Variants of an antibody Fv against a bacterial monooxygenase

The target is a bacterial antibiotic biosynthesis monooxygenase: MSAVYRVDKFIVPDQAREEFWRNVRRTHAVLREQPGFLEEVLLERHSGPGRFNAVTIVKWASADDLAAARTAVEQAHRQIGFQPAEFFRTAGIEADLMNYVEVEA

The starting Fv, numbered sequentially along each chain, is: VH: EVQLVQSGAEVKKPGSSVKVSCKASGGTSSNPLDSWVRQAPGQGLEWMGAITLINGVTNYAQKFQGRVTITADESTSTAYMELSSLRSEDTAVYYCARILNFYEFEMYWGQGTLVTVSS VL: NFMLTQPHSVSESPGKTVTISCTRSSGRNGLLDVQWYQQRPGSAPTTVIYEDSLRPSGVPDRFSGSIDSSSNSASLTISGLKTEDEADYYCQSYDYSKFHVIFGGGTKLTVL

Folding the sequences together gives this model.
Amino acid sequence: MSAVYRVDKFIVPDQAREEFWRNVRRTHAVLREQPGFLEEVLLERHSGPGRFNAVTIVKWASADDLAAARTAVEQAHRQIGFQPAEFFRTAGIEADLMNYVEVEA
Amino acid sequence: EVQLVQSGAEVKKPGSSVKVSCKASGGTSSNPLDSWVRQAPGQGLEWMGAITLINGVTNYAQKFQGRVTITADESTSTAYMELSSLRSEDTAVYYCARILNFYEFEMYWGQGTLVTVSS
Amino acid sequence: NFMLTQPHSVSESPGKTVTISCTRSSGRNGLLDVQWYQQRPGSAPTTVIYEDSLRPSGVPDRFSGSIDSSSNSASLTISGLKTEDEADYYCQSYDYSKFHVIFGGGTKLTVL
Repeated sequence: MSAVYRVDKFIVPDQAREEFWRNVRRTHAVLREQPGFLEEVLLERHSGPGRFNAVTIVKWASADDLAAARTAVEQAHRQIGFQPAEFFRTAGIEADLMNYVEVEA
Repeated sequence: EVQLVQSGAEVKKPGSSVKVSCKASGGTSSNPLDSWVRQAPGQGLEWMGAITLINGVTNYAQKFQGRVTITADESTSTAYMELSSLRSEDTAVYYCARILNFYEFEMYWGQGTLVTVSS
Repeated sequence: NFMLTQPHSVSESPGKTVTISCTRSSGRNGLLDVQWYQQRPGSAPTTVIYEDSLRPSGVPDRFSGSIDSSSNSASLTISGLKTEDEADYYCQSYDYSKFHVIFGGGTKLTVL
């Protein structure tokens, strides 16, 4: 099975920064306990002209593991009433969510 | 400035059920999570479960799964916790506790309800 | 679920500083979103710290909270100890895999 990288890119307004990362850490606490979780990297923009100022990366052992982890996150969010789409809209956060596979250098 | 007021003390026989109420008033926010926590005499705090009021989803501690039912009535701003098949070990003070804003995890506590289970 | 371990009791003299620890048992996750509650005898708990280090309105700034990720622990620090600080103190966090509430066993603080 090929590893899959989930890469989420965000445009986070300054006033939403603390709440954004708090919610990312809560979500990643769920992800770390799922079968097939391999690695995570949380990034903020250092420099450059690009639009995205926050990036989260999670490496999964398989696409099936990623799909199951997504279900687990949705369940956890429902248990606390967290609505990610509502949060992003209210806070003015934009997101670009995609899955990637590794390419040899 | 949220105030949580619970129903009064109860004395119950083994094998019966108890239902404790928790009414919220004042500074209420848009997305409360109501937790129930008990404390046996001389013991620590023990989480029993919670209800998320916006969607009605319940979440129970494994120890109480099958014996506890948590409900809410938004029209009266009141949450309820019902514990069935009572035993002497269930003698405790039962607290409701509420998070008013799921963006901030500050918990507000009711005054507690003593439930005594005796023959 | 994981466990939160606190010392059973701590004591210190008025005017001094005390630190109460709260250590998460093993697991993949670090400790985050820690609340601290004060409970005096016969009373309901009250929040003194939430979300690791935030103080509710009315809580003196001599109460502070912190996280040490290297030891997977949280600390409640009370400086300028007063006799009215004598109480039981509980830490609390979440098991985010099921969003269960986890309490520490509690610490009895004696001020003498």

Every structure and binding outcome described here is a computational prediction, not a measurement.

With the starting Fv as the reference, the first mutant carries heavy-chain Y103W in CDR-H3, where the tyrosine rests against target E19 and F87. Predicted binding is essentially unchanged. Tryptophan meets the same residues, so its larger ring appears to add nothing useful.

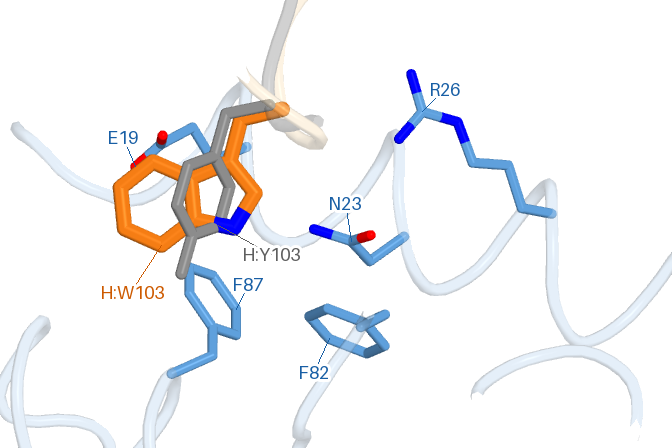
Heavy-chain Y103W near target E19, F82 and F87, with the old side chain gray, the new one orange and target residues blue. In every panel, a dashed line is a polar contact in that particular model; a bond that most other predictions lack is treated as absent in the text.

Heavy-chain T52Y/light-chain Y96W replaces a CDR-H2 threonine that hydrogen-bonds to the backbone of target Q79 and a CDR-L3 tyrosine that lies against target R26 and A29. The pair reduces predicted binding. Neither new side chain can be placed reliably. Both are larger and may crowd the interface, but their effects cannot be separated.

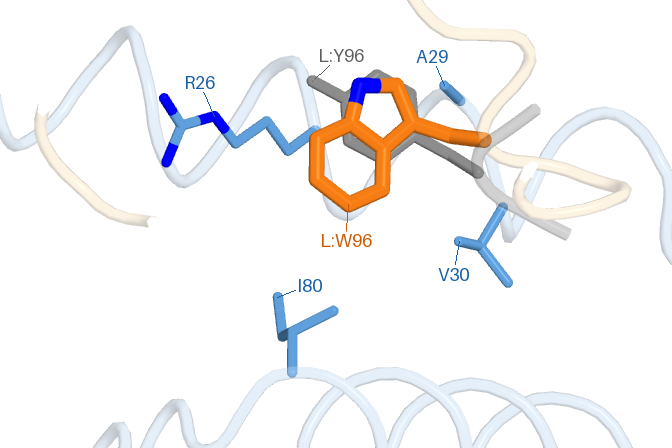
Light-chain Y96W with target R26, A29, V30 and I80.

In heavy-chain T52S/light-chain R28Y, both original residues hydrogen-bond to the target backbone, the threonine at Q79 and the CDR-L1 arginine at R32. Predicted binding is reduced. Serine only grazes target G81, tyrosine finds no lasting partner, and heavy-chain N31 loses its bond to the backbone of target G81. Contacts appear elsewhere, with target R78, I80 and T90, but apparently do not make up for the lost backbone bonds.

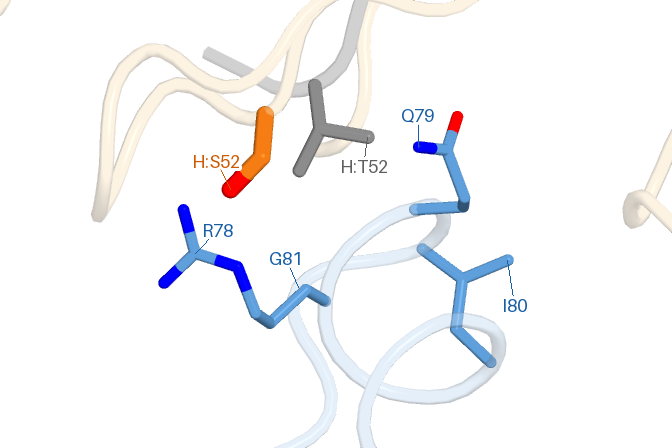
Heavy-chain T52S beside target R78 through G81.

Light-chain Y96K exchanges the ring lying against target R26 and A29 for a flexible, positively charged side chain. Predicted binding is greatly reduced, and the modelled arrangement is uncertain. Lysine probably gives up aromatic packing while bringing a like charge toward the target arginine.

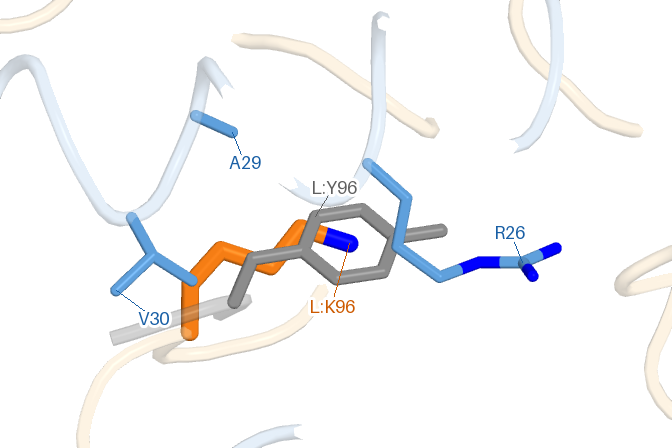
Light-chain Y96K with target R26, A29 and V30.

Heavy-chain I54L alters a CDR-H2 residue that has no consistent contact with the target. This leaves predicted binding about the same. Leucine just brushes target Q83, and heavy-chain F102 gains contact with target I80. The position seems too peripheral for so conservative a substitution to matter.

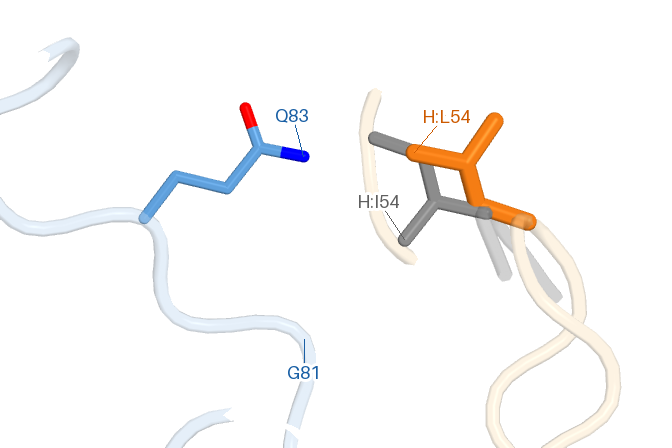
Heavy-chain I54L near target G81 and Q83.

Heavy-chain F102W enlarges a CDR-H3 ring that sits against target G81 and F82. No clear change in predicted binding follows. Tryptophan keeps those contacts and reaches target F87, but heavy-chain Y103 loses its own contact with that residue, so the gain and loss may cancel.

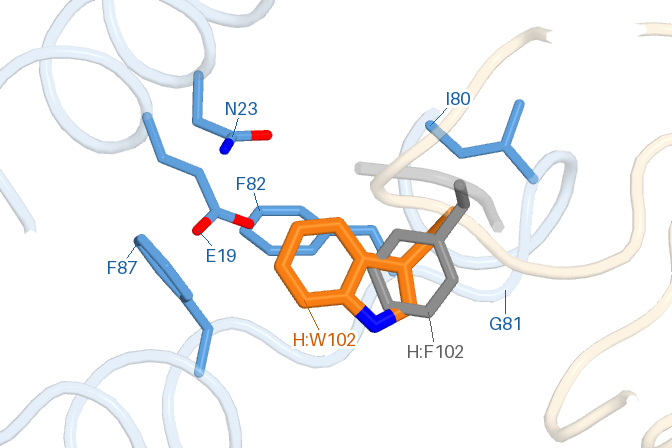
Heavy-chain F102W with target G81, F82 and F87.

Light-chain D33Q/S97M replaces a CDR-L1 aspartate that lies against target R26 and forms a salt bridge with it, along with a CDR-L3 serine that hydrogen-bonds to target E33. Predicted binding is sharply reduced. The new residues have no dependable position in the model. Glutamine lacks the charge and methionine the hydroxyl, so either loss could contribute.

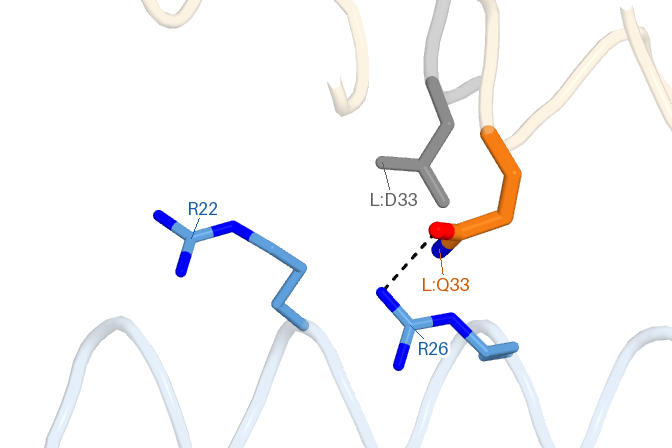
Light-chain D33Q near target R22 and R26.

Light-chain D33W changes only the aspartate paired with target R26. The reduction in predicted binding is large, and the tryptophan cannot be located with confidence. A substitution here is thus damaging by itself, plausibly because the negative charge is gone, although the added bulk may also matter.

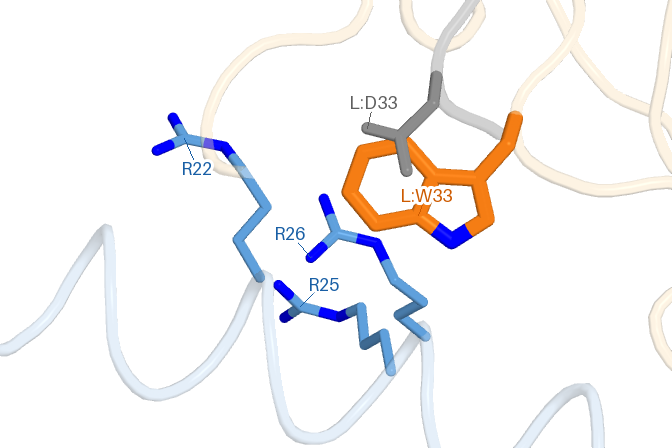
Light-chain D33W with target R22, R25 and R26.

Light-chain L54K puts a positive charge in CDR-L2, where leucine makes no stable contact with the target. Predicted binding is improved, and this mutant becomes the reference. Lysine forms a salt bridge with target E18, and light-chain D33 gains one with target R22. These pairings seem to outweigh both the lysine's closeness to the positive target R22 and a lost contact between heavy-chain Y103 and target F87.

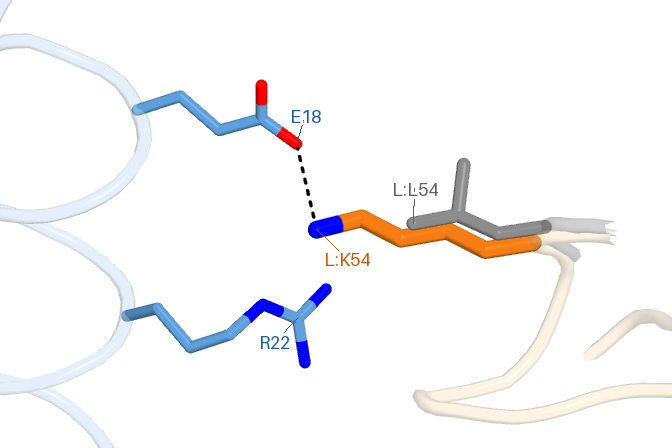
Light-chain L54K with target E18 and R22.

Heavy-chain F105R/light-chain D33Q replaces a CDR-H3 ring resting on target R26 and the aspartate that now bridges target R22 and R26. Predicted binding is greatly reduced, with no trustworthy placement for either residue. Adding a positive charge and removing a negative one beside these arginines is likely to be unfavorable, though the share of each substitution is unknown.

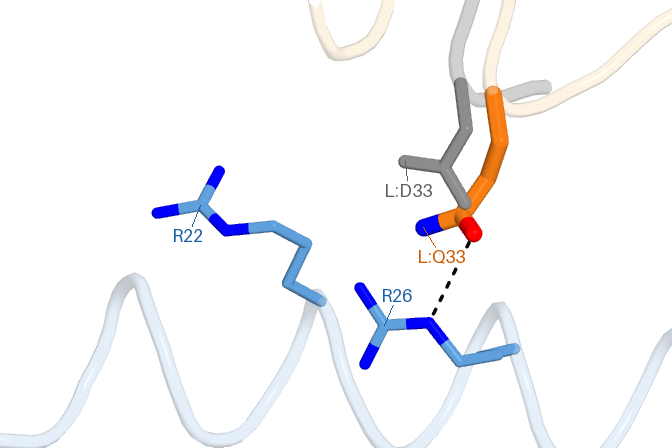
Light-chain D33Q beside target R22 and R26.

Light-chain N29Y replaces a CDR-L1 asparagine that touches target A29 and hydrogen-bonds to its backbone, as well as to target R32 and E33. The mutant shows a large reduction in predicted binding. Its geometry is uncertain, but a bulky ring presumably cannot reproduce the bonds of a small amide that acts as both donor and acceptor.

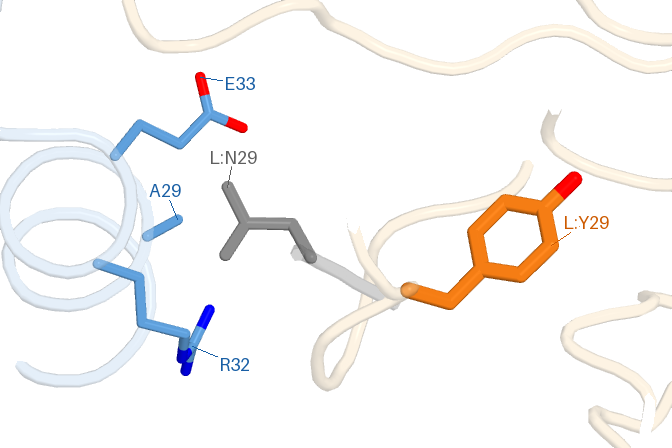
Light-chain N29Y with target A29, R32 and E33.

Heavy-chain Y103F/light-chain N29L removes the hydroxyl from the tyrosine touching target E19 and puts a nonpolar residue in place of the asparagine bonded to target A29, R32 and E33. Predicted binding is strongly reduced. Phenylalanine touches target E19, N23, F82 and F87, and its backbone bonds to target R26. Leucine, however, makes no persistent contact, light-chain L32 leaves target R25 and R26, and light-chain D33 loses its bridge to target R22. The disruption of CDR-L1 is the likelier cause, although this pair does not isolate it.

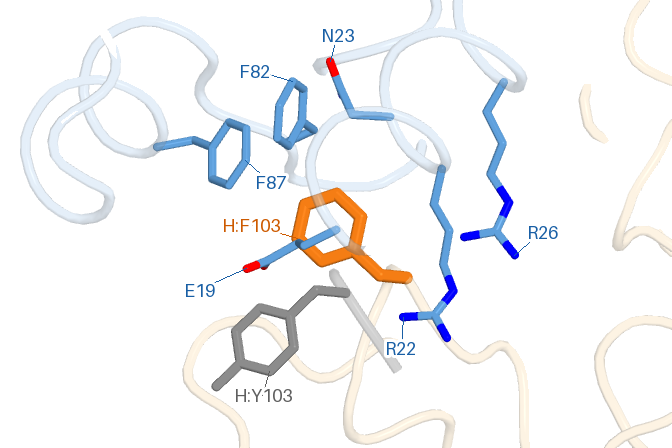
Heavy-chain Y103F among target E19, N23, R26, F82 and F87.

Heavy-chain L33I moves the branch point of a CDR-H1 side chain that only skims target Q79. The substitution improves predicted binding and joins light-chain L54K in the reference. Isoleucine settles against target I80, as does heavy-chain T52, and heavy-chain Y103 regains target F87. Since leucine and isoleucine are the same size, the benefit probably comes from a better fit to this hydrophobic spot.

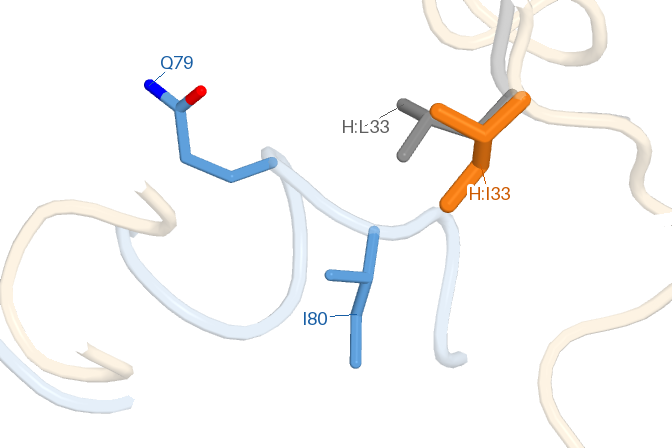
Heavy-chain L33I beside target Q79 and I80.

Light-chain L32P replaces a CDR-L1 leucine lying along target R25 and R26. Predicted binding is reduced. Proline scarcely reaches target R25, and light-chain R28 and N29 lose their bonds to the target backbone, although light-chain R24 gains a salt bridge with target E33. Proline restricts backbone geometry and may distort the loop, which would explain why its neighbors are affected.

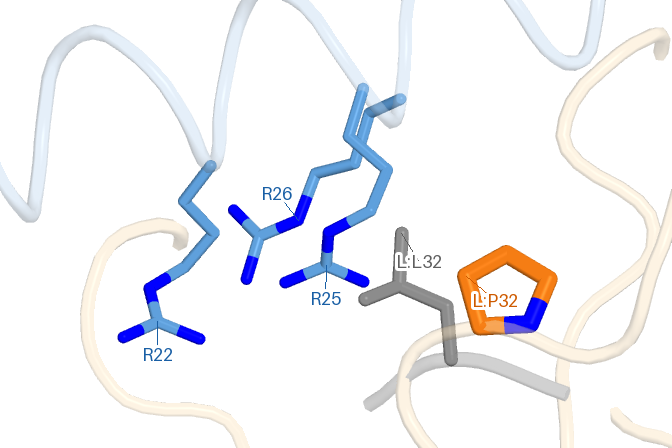
Light-chain L32P with target R22, R25 and R26.

Light-chain N29W returns to the asparagine that bonds to target A29, R32 and E33. Here predicted binding is greatly reduced. Tryptophan holds no steady contact, light-chain R28 loses its bond to the backbone of target R32, and light-chain D33 loses its bridge to target R26. As with tyrosine, a large ring seems unable to stand in for the amide.

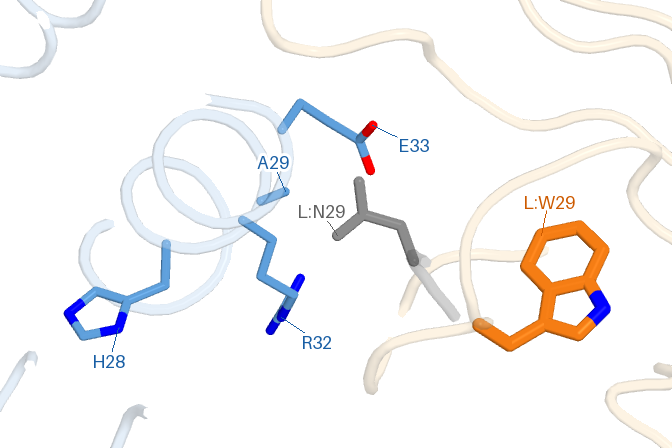
Light-chain N29W near target H28, A29, R32 and E33.

Light-chain N29D keeps the shape of that asparagine but presents a negative charge to its partners, target A29, R32 and E33. Predicted binding is reduced, though less severely than with the aromatic residues. Aspartate still touches target A29 and forms a salt bridge with target R32, but the backbone bond is gone, as is the bond from light-chain S97 to target E33. The carboxylate cannot donate hydrogen bonds and probably repels that glutamate, so a new salt bridge need not mean a net gain.

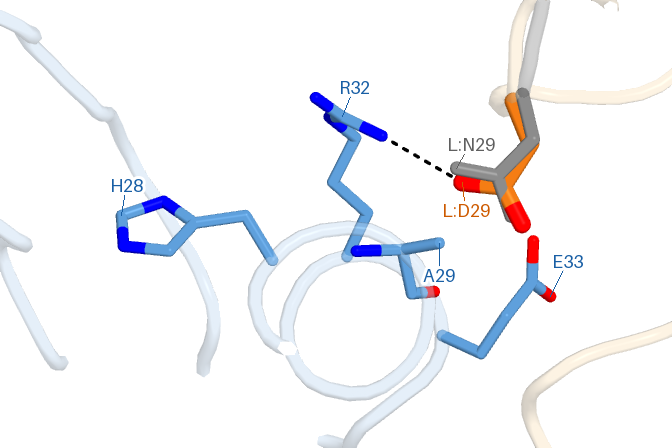
Light-chain N29D near target H28, A29, R32 and E33.

Heavy-chain Y103T/light-chain D95T replaces the tyrosine against target E19 and F87 and a CDR-L3 aspartate close to the like-charged target E33. Predicted binding is improved, and both substitutions enter the reference. Heavy-chain T103 keeps contact with target E19, while light-chain T95 has no regular target partner. Target Q79 gains packing from heavy-chain T52 and a hydrogen bond from the backbone of light-chain F99, but loses a bond to heavy-chain N59. Relief of charge repulsion is a plausible explanation, but neither substitution is tested alone.

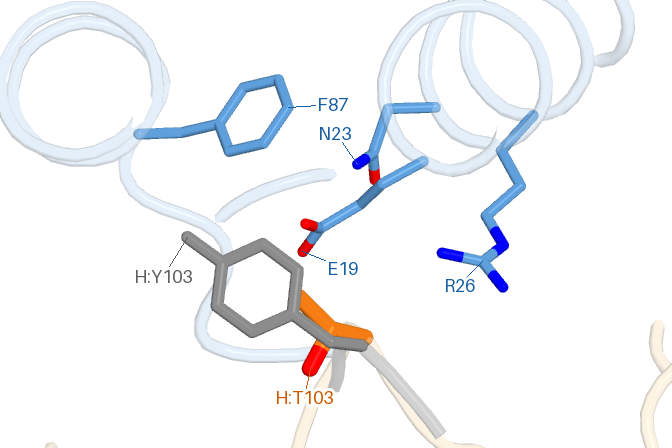
Heavy-chain Y103T with target E19, N23, R26 and F87.

Heavy-chain V57L lengthens a CDR-H2 side chain that touches target Q79. Predicted binding is effectively unchanged, and the reference keeps valine. Leucine contacts target R78 instead, and heavy-chain F102 picks up packing against target R26, in what looks like an even exchange.

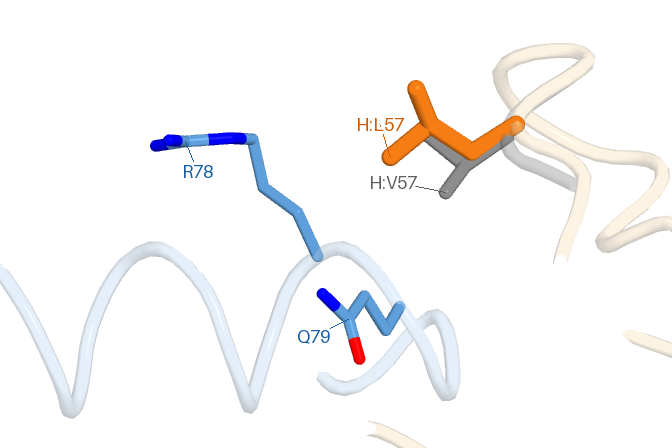
Heavy-chain V57L beside target R78 and Q79.

The best design therefore combines heavy-chain L33I/Y103T with light-chain L54K/D95T. Its predicted binding is greatly improved over that of the starting Fv, and its interface is modelled with confidence.

Its sequence is: VH: EVQLVQSGAEVKKPGSSVKVSCKASGGTSSNPIDSWVRQAPGQGLEWMGAITLINGVTNYAQKFQGRVTITADESTSTAYMELSSLRSEDTAVYYCARILNFTEFEMYWGQGTLVTVSS VL: NFMLTQPHSVSESPGKTVTISCTRSSGRNGLLDVQWYQQRPGSAPTTVIYEDSKRPSGVPDRFSGSIDSSSNSASLTISGLKTEDEADYYCQSYTYSKFHVIFGGGTKLTVL

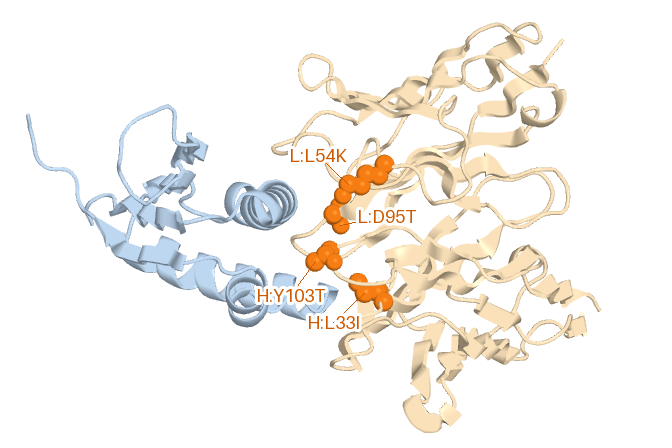
The whole final complex, with the target pale blue, the binder pale orange and the side chains that differ from the start as orange spheres.

Against this target, the predictions favor a binder that surrounds target R22 and R26 with acidic and nonpolar side chains. Light-chain D33, E51 and D52 supply the negative charges, while light-chain L32 and Y96 and heavy-chain F105 lie against target R26. Nearby, a lysine at light-chain position 54 suits target E18. Toward target A29, R32 and E33, the preference is for a small, neutral amide at light-chain position 29, supported by hydrogen bonds from light-chain R28 and S97 and possibly by an uncharged residue at light-chain position 95.

Along target R78 to F82, the favored design bonds to the backbone through the small polar side chains of heavy-chain N31, T52 and N55. It covers target I80 with heavy-chain I33 and light-chain F99, and target F82 with heavy-chain F102. Heavy-chain positions 54, 57 and 102 tolerate the conservative substitutions tried, and heavy-chain position 103 does not seem to need a ring. The predictions argue against replacing light-chain N29 or D33, putting proline at light-chain position 32, giving up bonds to the target backbone, and placing positive charge beside target R26 or negative charge beside target E33.